Researcher: The target is an NADPH-dependent FMN reductase-like domain-containing protein from unclassified Candidatus Bathyarchaeota. Its sequence is: MKVLGVVGSPRKKSNTDILIDEVLQGSKAAGAEFDKIFLNDLKIKPCQAECSDYCKKIGYCKINDDMSPLYDKLFESDAIILGTPVYWYGPSAQLKTFIDRWYAFCHPKHVQKMKGKIFVLIAPLEETDKSAAQPLVNMIKKSLDYLDSKFHAKLIVSAGEKGEVKKNEQAMKEAYKIGMKLKL

The starting design is a 94-residue minibinder: GDEVFRIEDGNLEYNLSKPNYDPDVQNASIVFEVLLEVFEDLLEDFKEQLKEADPDSKEAKRLRRMIKQLKKAIKEAKKMIKEAEKEEEEEENN

This is the structural model for those sequences.
Amino acid sequence: MKVLGVVGSPRKKSNTDILIDEVLQGSKAAGAEFDKIFLNDLKIKPCQAECSDYCKKIGYCKINDDMSPLYDKLFESDAIILGTPVYWYGPSAQLKTFIDRWYAFCHPKHVQKMKGKIFVLIAPLEETDKSAAQPLVNMIKKSLDYLDSKFHAKLIVSAGEKGEVKKNEQAMKEAYKIGMKLKL
Amino acid sequence: GDEVFRIEDGNLEYNLSKPNYDPDVQNASIVFEVLLEVFEDLLEDFKEQLKEADPDSKEAKRLRRMIKQLKKAIKEAKKMIKEAEKEEEEEENN
């Protein structure tokens, strides 16, 4: 099993980054191979919407940037861990930009490569009321339904300070458990 | 390999002596606690599947074998948790 961690947080060592690492370690304990990408290190342009028929016909975007090699990484992965803080009830700009570029593979012959893939959402937020993440959860579910992918699990964690989640034993255990159960 | 457990051909394989964890973010007792929870979840799932299976089928035979193996693994994981808690108490008291 190949697992891809996608860090949507703008900051390294953030709660998002820490929780994704814990999921990936749990997956390794269950015999998975993993890779991790940190979106804020990458130069990914927003979808330009200028060539919708071209990219749907080819299955790749005309924009040659740091998104270009990520399409094959997505297709080759069995499980994808999406991590983002909750910014204004949605994903980070970094994660949303990445997701918008999925338009390039929405042609029926390419979207089949996404069918049955396992997705996990990791979303720390500052508020104690976790319902603030519900619009993000809904956006992800709708997107995965379109891809005929599996929304396998989510972990929504209240954590205000950078790195605070390391001291949240319950959240760290749940992240590790999610990783161990990806192929179950 | 390096995995802590694997299910293959109706057999559960596991290694509790060398857990694959990052010591910077976890201690040994927490790793065994998570593994125990995973084994308990699997046991309940296989018991439910067994209730629905034809008792004379190959699938029912595999499920019974895996249930027996999981019960043994759960007992061993509980033992590892006890030993890890003892070691932590001794270190705190020194």

How does it sit on the target?

Modeller: It has no reliable placement there. All the structures, like every change in binding, come from prediction and not from measurement.

Researcher: The first trial puts alanine in place of Val38, in the binder's first helix. What happens?

Modeller: This is expected to be a weaker binder. Alanine offers less hydrophobic surface, but neither version has a dependable pose, so contacts cannot explain the loss. Val38 stays.

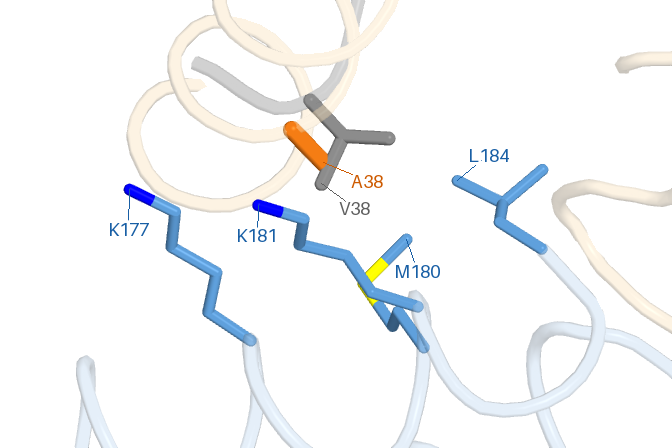
Alanine in place of Val38, with the old side chain gray, the new one orange, and target Lys177, Met180, Lys181 and Leu184 blue. Here and below, any dashes link polar atoms that lie close in one sampled model; the description keeps to bonds found in a majority of the models.

Researcher: What about threonine in place of Ala77, in the second helix?

Modeller: A stronger binder is expected, and it becomes the current lead. The design now takes a defined position, yet Thr77 makes no consistent contact with the target, so any effect is presumably indirect.

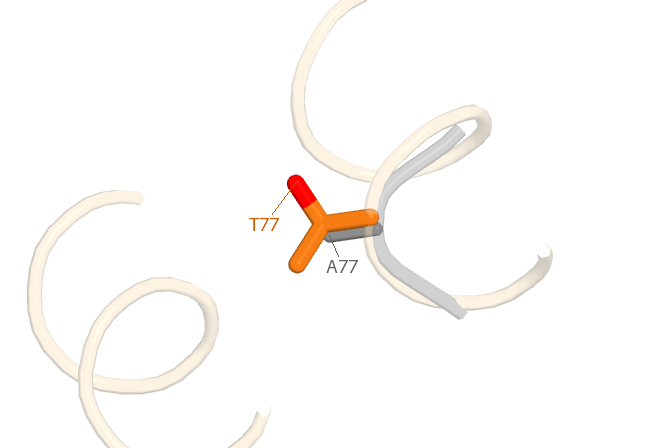
Threonine in place of Ala77, with no target residue near enough to draw.

Researcher: Next come isoleucine in place of Val4, in a loop, and glutamine in place of Val34, in the first helix.

Modeller: That design is expected to be a far weaker binder and is dropped. In the current lead, Val4 rests against target Ala29 and shares a backbone hydrogen bond with it, while Val34 nestles among target Lys173, Tyr176 and Lys177. The variant has no reliable pose. A longer, polar side chain may fit poorly at 34, though this trial cannot separate the substitutions.

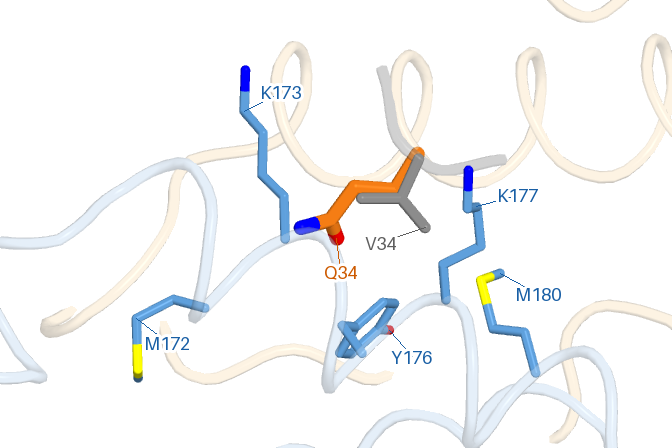
Glutamine in place of Val34, with target Lys173, Tyr176 and Lys177.

Researcher: And isoleucine in place of Val4, threonine in place of Asn20 and isoleucine in place of Leu42?

Modeller: Together they are expected to make a stronger binder, and all carry forward. Ile4 keeps the contacts with target Ala29, and Ile42, in the first helix, still lies against target Leu184. Loop residue 20, previously without a lasting contact, grazes target Tyr176. Elsewhere, binder Asp2 replaces Asp24 in a salt bridge to target Lys28, and binder Gln26 gains a hydrogen bond to target Glu22. No single substitution can be credited from this alone.

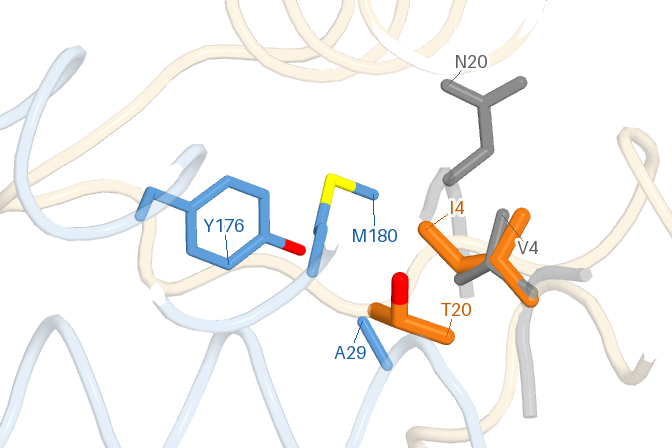
Isoleucine in place of Val4 and threonine in place of Asn20, with target Ala29, Tyr176 and Met180.

Researcher: In the first helix, what comes of glutamine in place of Glu37 and tryptophan in place of Val38?

Modeller: A much weaker binder is expected, so neither is kept. Glu37 forms a salt bridge with target Lys177, and Val38 sits against target Met180 and Lys181; after the change, the binder cannot be placed with confidence. The lost charge, the bulky ring or both could be responsible.

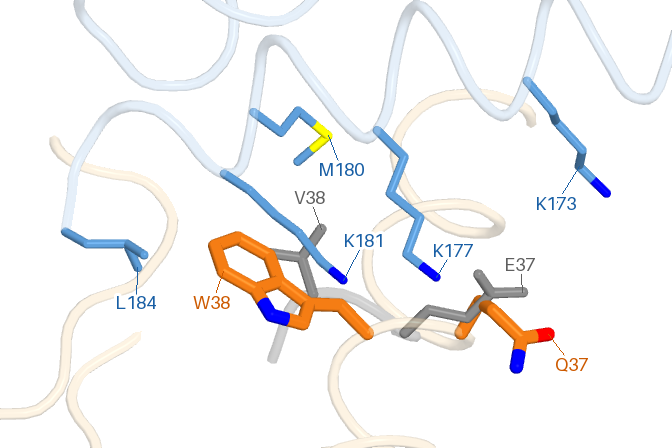
Tryptophan in place of Val38 and glutamine in place of Glu37, with target Lys177, Met180 and Lys181.

Researcher: How about arginine in place of loop residue Gln26, with methionine in place of Leu35 in the first helix?

Modeller: The expectation is a weaker binder, and the current lead stands. Arg26 turns the hydrogen bond with target Glu22 into a salt bridge and reaches target Tyr176, while Met35 meets target Met180 as leucine does. However, binder Phe5 loses its backbone hydrogen bond to target Ala29, which may outweigh those additions.

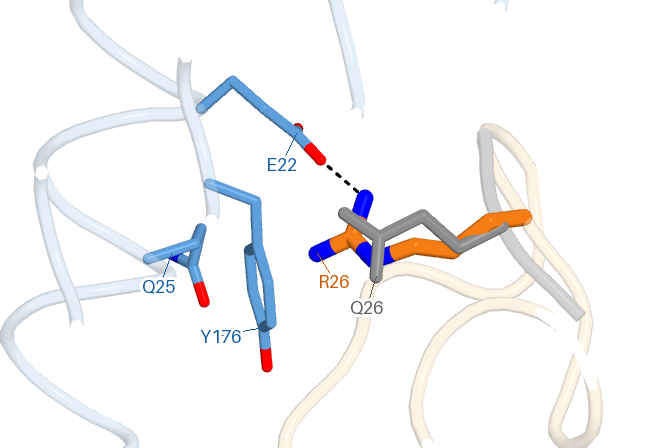
Arginine in place of Gln26, with target Glu22, Gln25 and Tyr176.

Researcher: What does valine in place of Ile4 do alone?

Modeller: It is expected to give a weaker binder, so Ile4 stays. Both residues touch target Ala29 and make the same backbone hydrogen bond. This isolates a preference for isoleucine, perhaps because its extra carbon fills the space better, though the contacts show no difference.

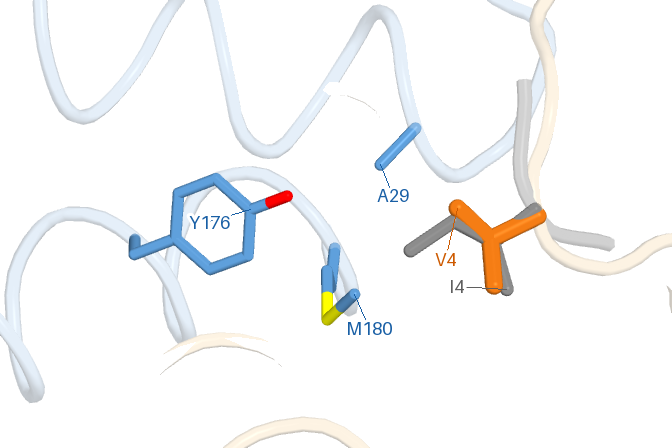
Valine in place of Ile4, with target Ala29, Tyr176 and Met180.

Researcher: And arginine in place of Val31, in the first helix?

Modeller: Predicted binding is about the same, and Val31 is retained. Arginine preserves the contact with target Tyr176 and adds a salt bridge to target Glu22, but binder Gln26 loses its hydrogen bond to that glutamate. One polar interaction may simply replace another.

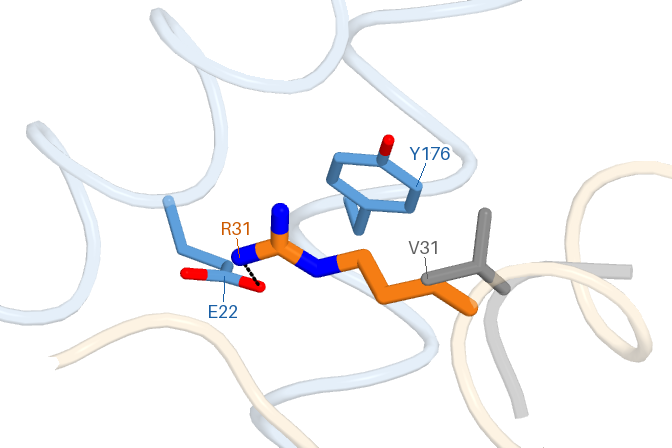
Arginine in place of Val31, with target Glu22 and Tyr176.

Researcher: The next trial has asparagine in place of Asp2, asparagine in place of Val31 and alanine in place of Val34.

Modeller: It is expected to be a far weaker binder and is set aside. In the current lead, loop residue Asp2 pairs with target Lys28, and both valines lean on target Tyr176. The variant has no trustworthy pose, possibly because it sheds a charge and hydrophobic surface at once.

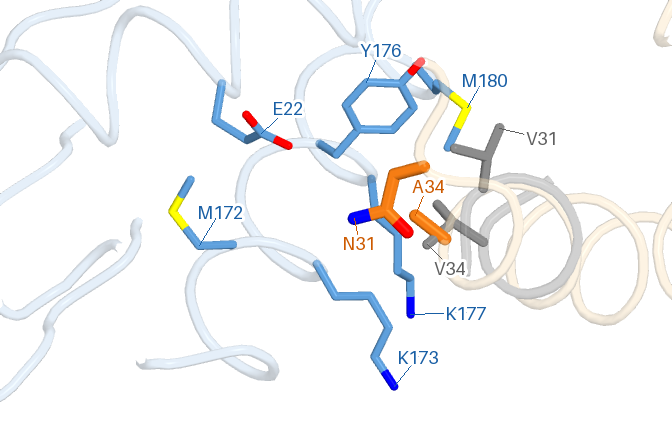
Alanine in place of Val34 and asparagine in place of Val31, with target Glu22, Lys173, Tyr176 and Lys177.

Researcher: What about leucine in place of Pro19, arginine in place of Val31 and alanine in place of Val34?

Modeller: This combination is expected to be a stronger binder and becomes the current lead. Leu19, in a loop, brushes target Tyr176, where proline has no steady contact. Arg31 keeps valine's contact with that tyrosine and adds target Gln25 and a salt bridge to target Glu22. Ala34 stays against target Lys173 and Tyr176 but leaves Lys177, which binder Glu37 and Val38 now press against. Alanine may let the helix settle closer. Arginine alone makes little difference, and the individual shares here are unresolved.

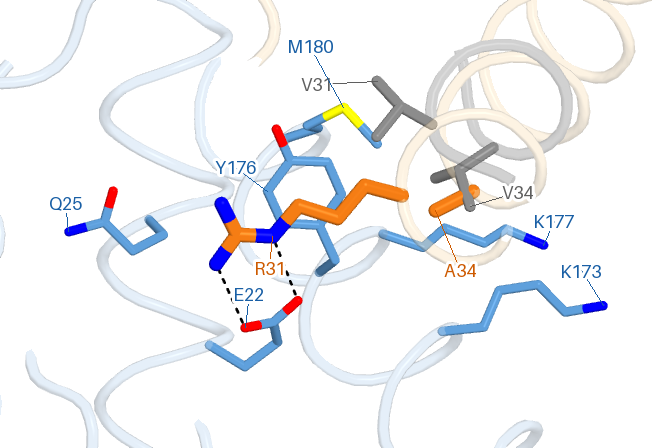
Alanine in place of Val34 and arginine in place of Val31, with target Glu22, Gln25, Lys173 and Tyr176.

Researcher: What follows from glutamate in place of Leu35?

Modeller: A weaker binder is predicted, so Leu35 remains. Glutamate keeps the contact with target Met180 and also touches and hydrogen-bonds to target Tyr176, while binder Phe5 replaces Ile4 in packing against target Ala29. Partly burying a charge beside methionine probably costs more than the hydrogen bond returns.

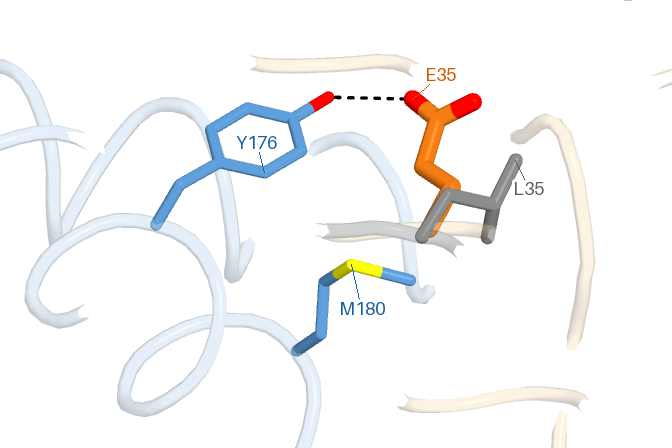
Glutamate in place of Leu35, with target Tyr176 and Met180.

Researcher: And threonine in place of Gln26?

Modeller: That is expected to be a stronger binder, and Thr26 carries forward. By this stage Gln26 only skims target Glu22 and Met172, and threonine does the same, so the contacts don't explain the gain. A shorter, branched side chain might steady the loop.

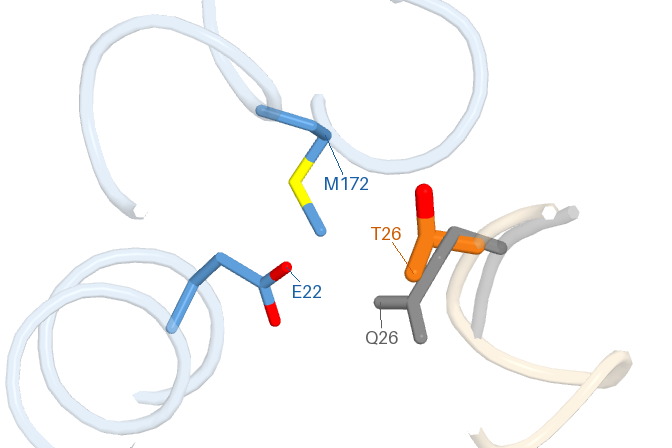
Threonine in place of Gln26, with target Glu22 and Met172.

Researcher: How does glutamate in place of Asp2 fare?

Modeller: Expected binding is essentially unchanged, and Asp2 stays. Aspartate lies against target Lys28, whereas glutamate only grazes it and target Ala29; binder Gly1 gains a backbone hydrogen bond to target Gln25. With the charge conserved, these shifts may cancel.

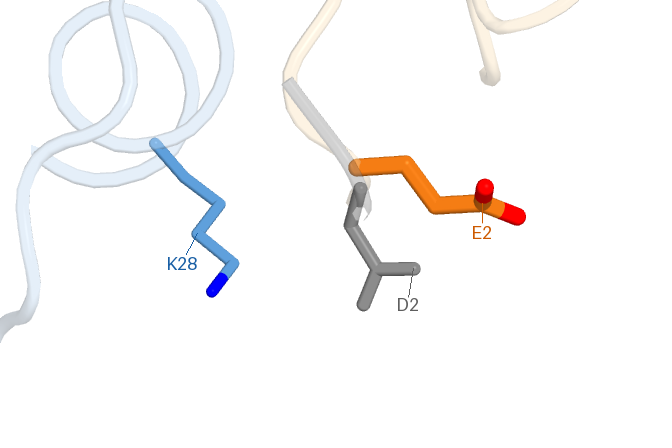
Glutamate in place of Asp2, with target Lys28.

Researcher: Next are isoleucine in place of Glu3, methionine in place of Arg31 and serine in place of Leu35.

Modeller: The result is expected to be a much weaker binder, and none is kept. Loop residue 3 still meets target Gly31, Met31 meets target Tyr176, and Ser35 meets target Met180. But methionine cannot form the salt bridge to target Glu22, and serine offers far less hydrophobic surface than leucine. Either could contribute.

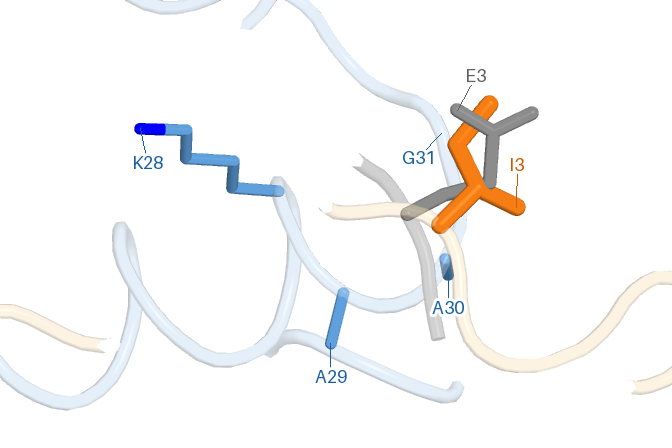
Isoleucine in place of Glu3, with target Lys28, Ala29, Ala30 and Gly31.

Researcher: What about methionine in place of Ala34?

Modeller: A far weaker binder is expected, so Ala34 stays. In the current lead, alanine tucks against target Lys173, Tyr176 and Lys177; methionine loses the last of these. Binder Ile30 also leaves target Glu169 and Lys173, and binder Asp24 loses its backbone hydrogen bond to target Lys166. The longer side chain seems to wedge the helix away.

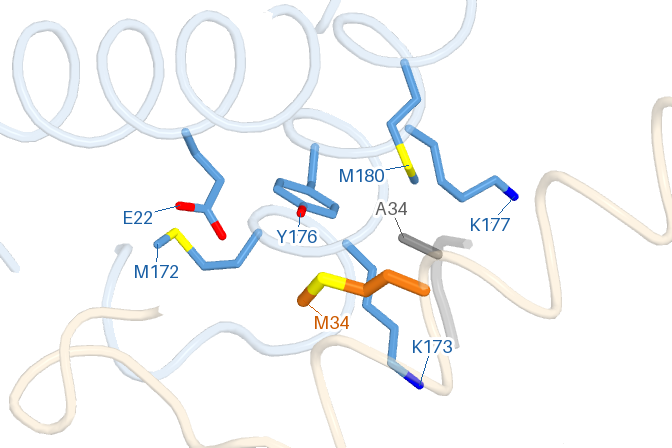
Methionine in place of Ala34, with target Lys173, Tyr176 and Lys177.

Researcher: And leucine in place of Ile4, asparagine in place of Phe5 and phenylalanine in place of Ile30?

Modeller: This is expected to be a much weaker binder, leaving the current lead in place. The pose shifts. Residue 4 moves from target Ala29 to Leu184, and strand residue 5 gives up target Ala30 and Met180 for a faint touch on Leu184. In the first helix, Phe30 keeps target Lys173 but trades Glu169 for Glu22 and Met172. Losing the N-terminal anchor is a plausible cause, though no substitution is isolated.

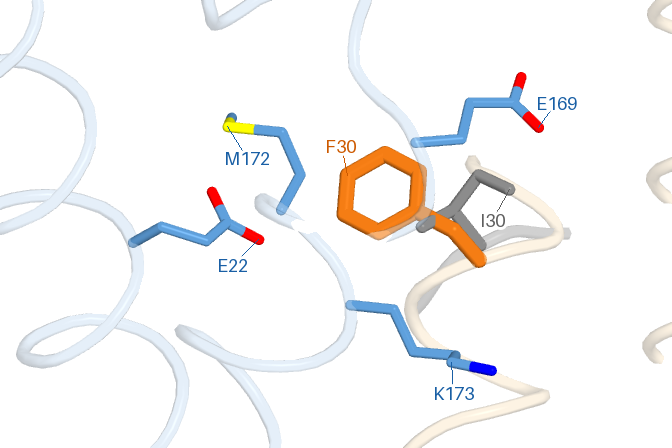
Phenylalanine in place of Ile30, with target Glu22, Glu169, Met172 and Lys173.

Researcher: What comes of aspartate in place of Asn15 and leucine in place of Ile42?

Modeller: The pair is expected to yield a stronger binder, and both enter the current lead. Loop residue 15 makes no lasting target contact in either form, and residue 42 rests on target Leu184 in both. Binder Glu33 loses a salt bridge to target Lys173. These contacts leave the gain unexplained.

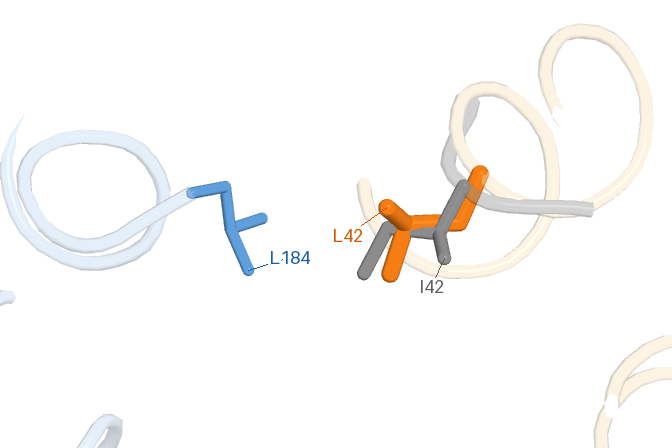
Leucine in place of Ile42, with target Leu184.

Researcher: How about tryptophan in place of Ile4, tyrosine in place of Phe5 and glutamine in place of Asp24?

Modeller: The prediction is a far weaker binder, so none is adopted. Trp4 holds on to target Ala29 and adds Tyr176 and Met180. Tyr5 gains a hydrogen bond to the backbone of target Met180 but loses the backbone bond to Ala29. Loop residue 24 goes from hydrogen-bonding target Lys166 to scarcely reaching it, and binder Ala34 leaves target Lys173. The larger rings may disturb the fit, though Gln24 could also matter.

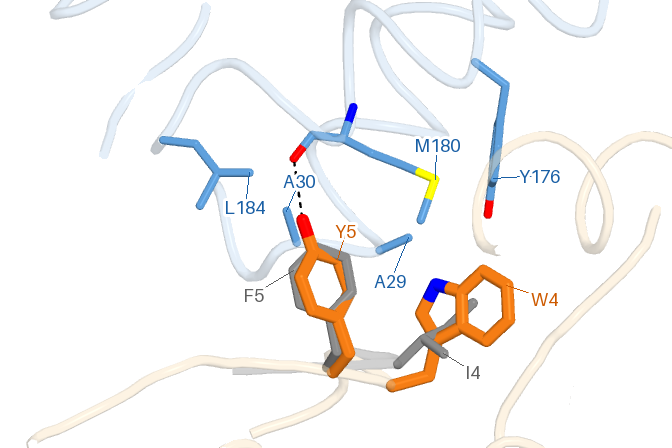
Tyrosine in place of Phe5 and tryptophan in place of Ile4, with target Ala29, Ala30, Tyr176 and Met180.

Researcher: Which design is best overall?

Modeller: The one that adds Asp15 and restores Leu42, while carrying Ile4, Leu19, Thr20, Thr26, Arg31, Ala34 and Thr77. It is expected to be a far stronger binder than the start, and its interface is predicted with confidence. Its sequence is: GDEIFRIEDGNLEYDLSKLTYDPDVTNASIRFEALLEVFEDLLEDFKEQLKEADPDSKEAKRLRRMIKQLKKAIKETKKMIKEAEKEEEEEENN

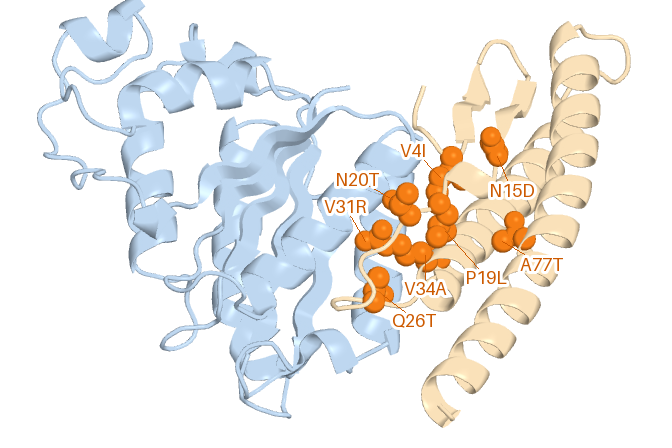
The final complex, with the target pale blue, the binder pale orange and side chains that differ from the start as orange spheres.

Researcher: What does this target want from a binder?

Modeller: The predictions favor a helix with a hydrophobic face laid along the target helix that carries Tyr176 and Met180. Binder Ile30 meets target Glu169, Met172 and Lys173; Leu35 and Val38 cover target Met180; and Leu42 meets target Leu184. Position 34, against target Tyr176 and the neighboring lysines, appears to need something small, such as alanine.

Complementary charges border that face: binder Arg31 pairs with target Glu22, Glu37 with target Lys173 and Lys177, and Asp41 with target Lys177 and Lys181. Beside the helix, binder Ile4 and Phe5 combine hydrophobic contact with backbone hydrogen bonds to target Ala29, and Asp24 makes a backbone hydrogen bond to target Lys166. Isoleucine is favored over valine at 4, and threonine over glutamine at 26.

The predictions argue against a long side chain at 34 and a negative charge at 35. Less certainly, since the substitutions come in groups, they disfavor tryptophan at 4 or 38, replacing Phe5 and removing the charge at 37. An added hydrogen bond or salt bridge is not enough by itself, so check what the rest of the interface gives up for it.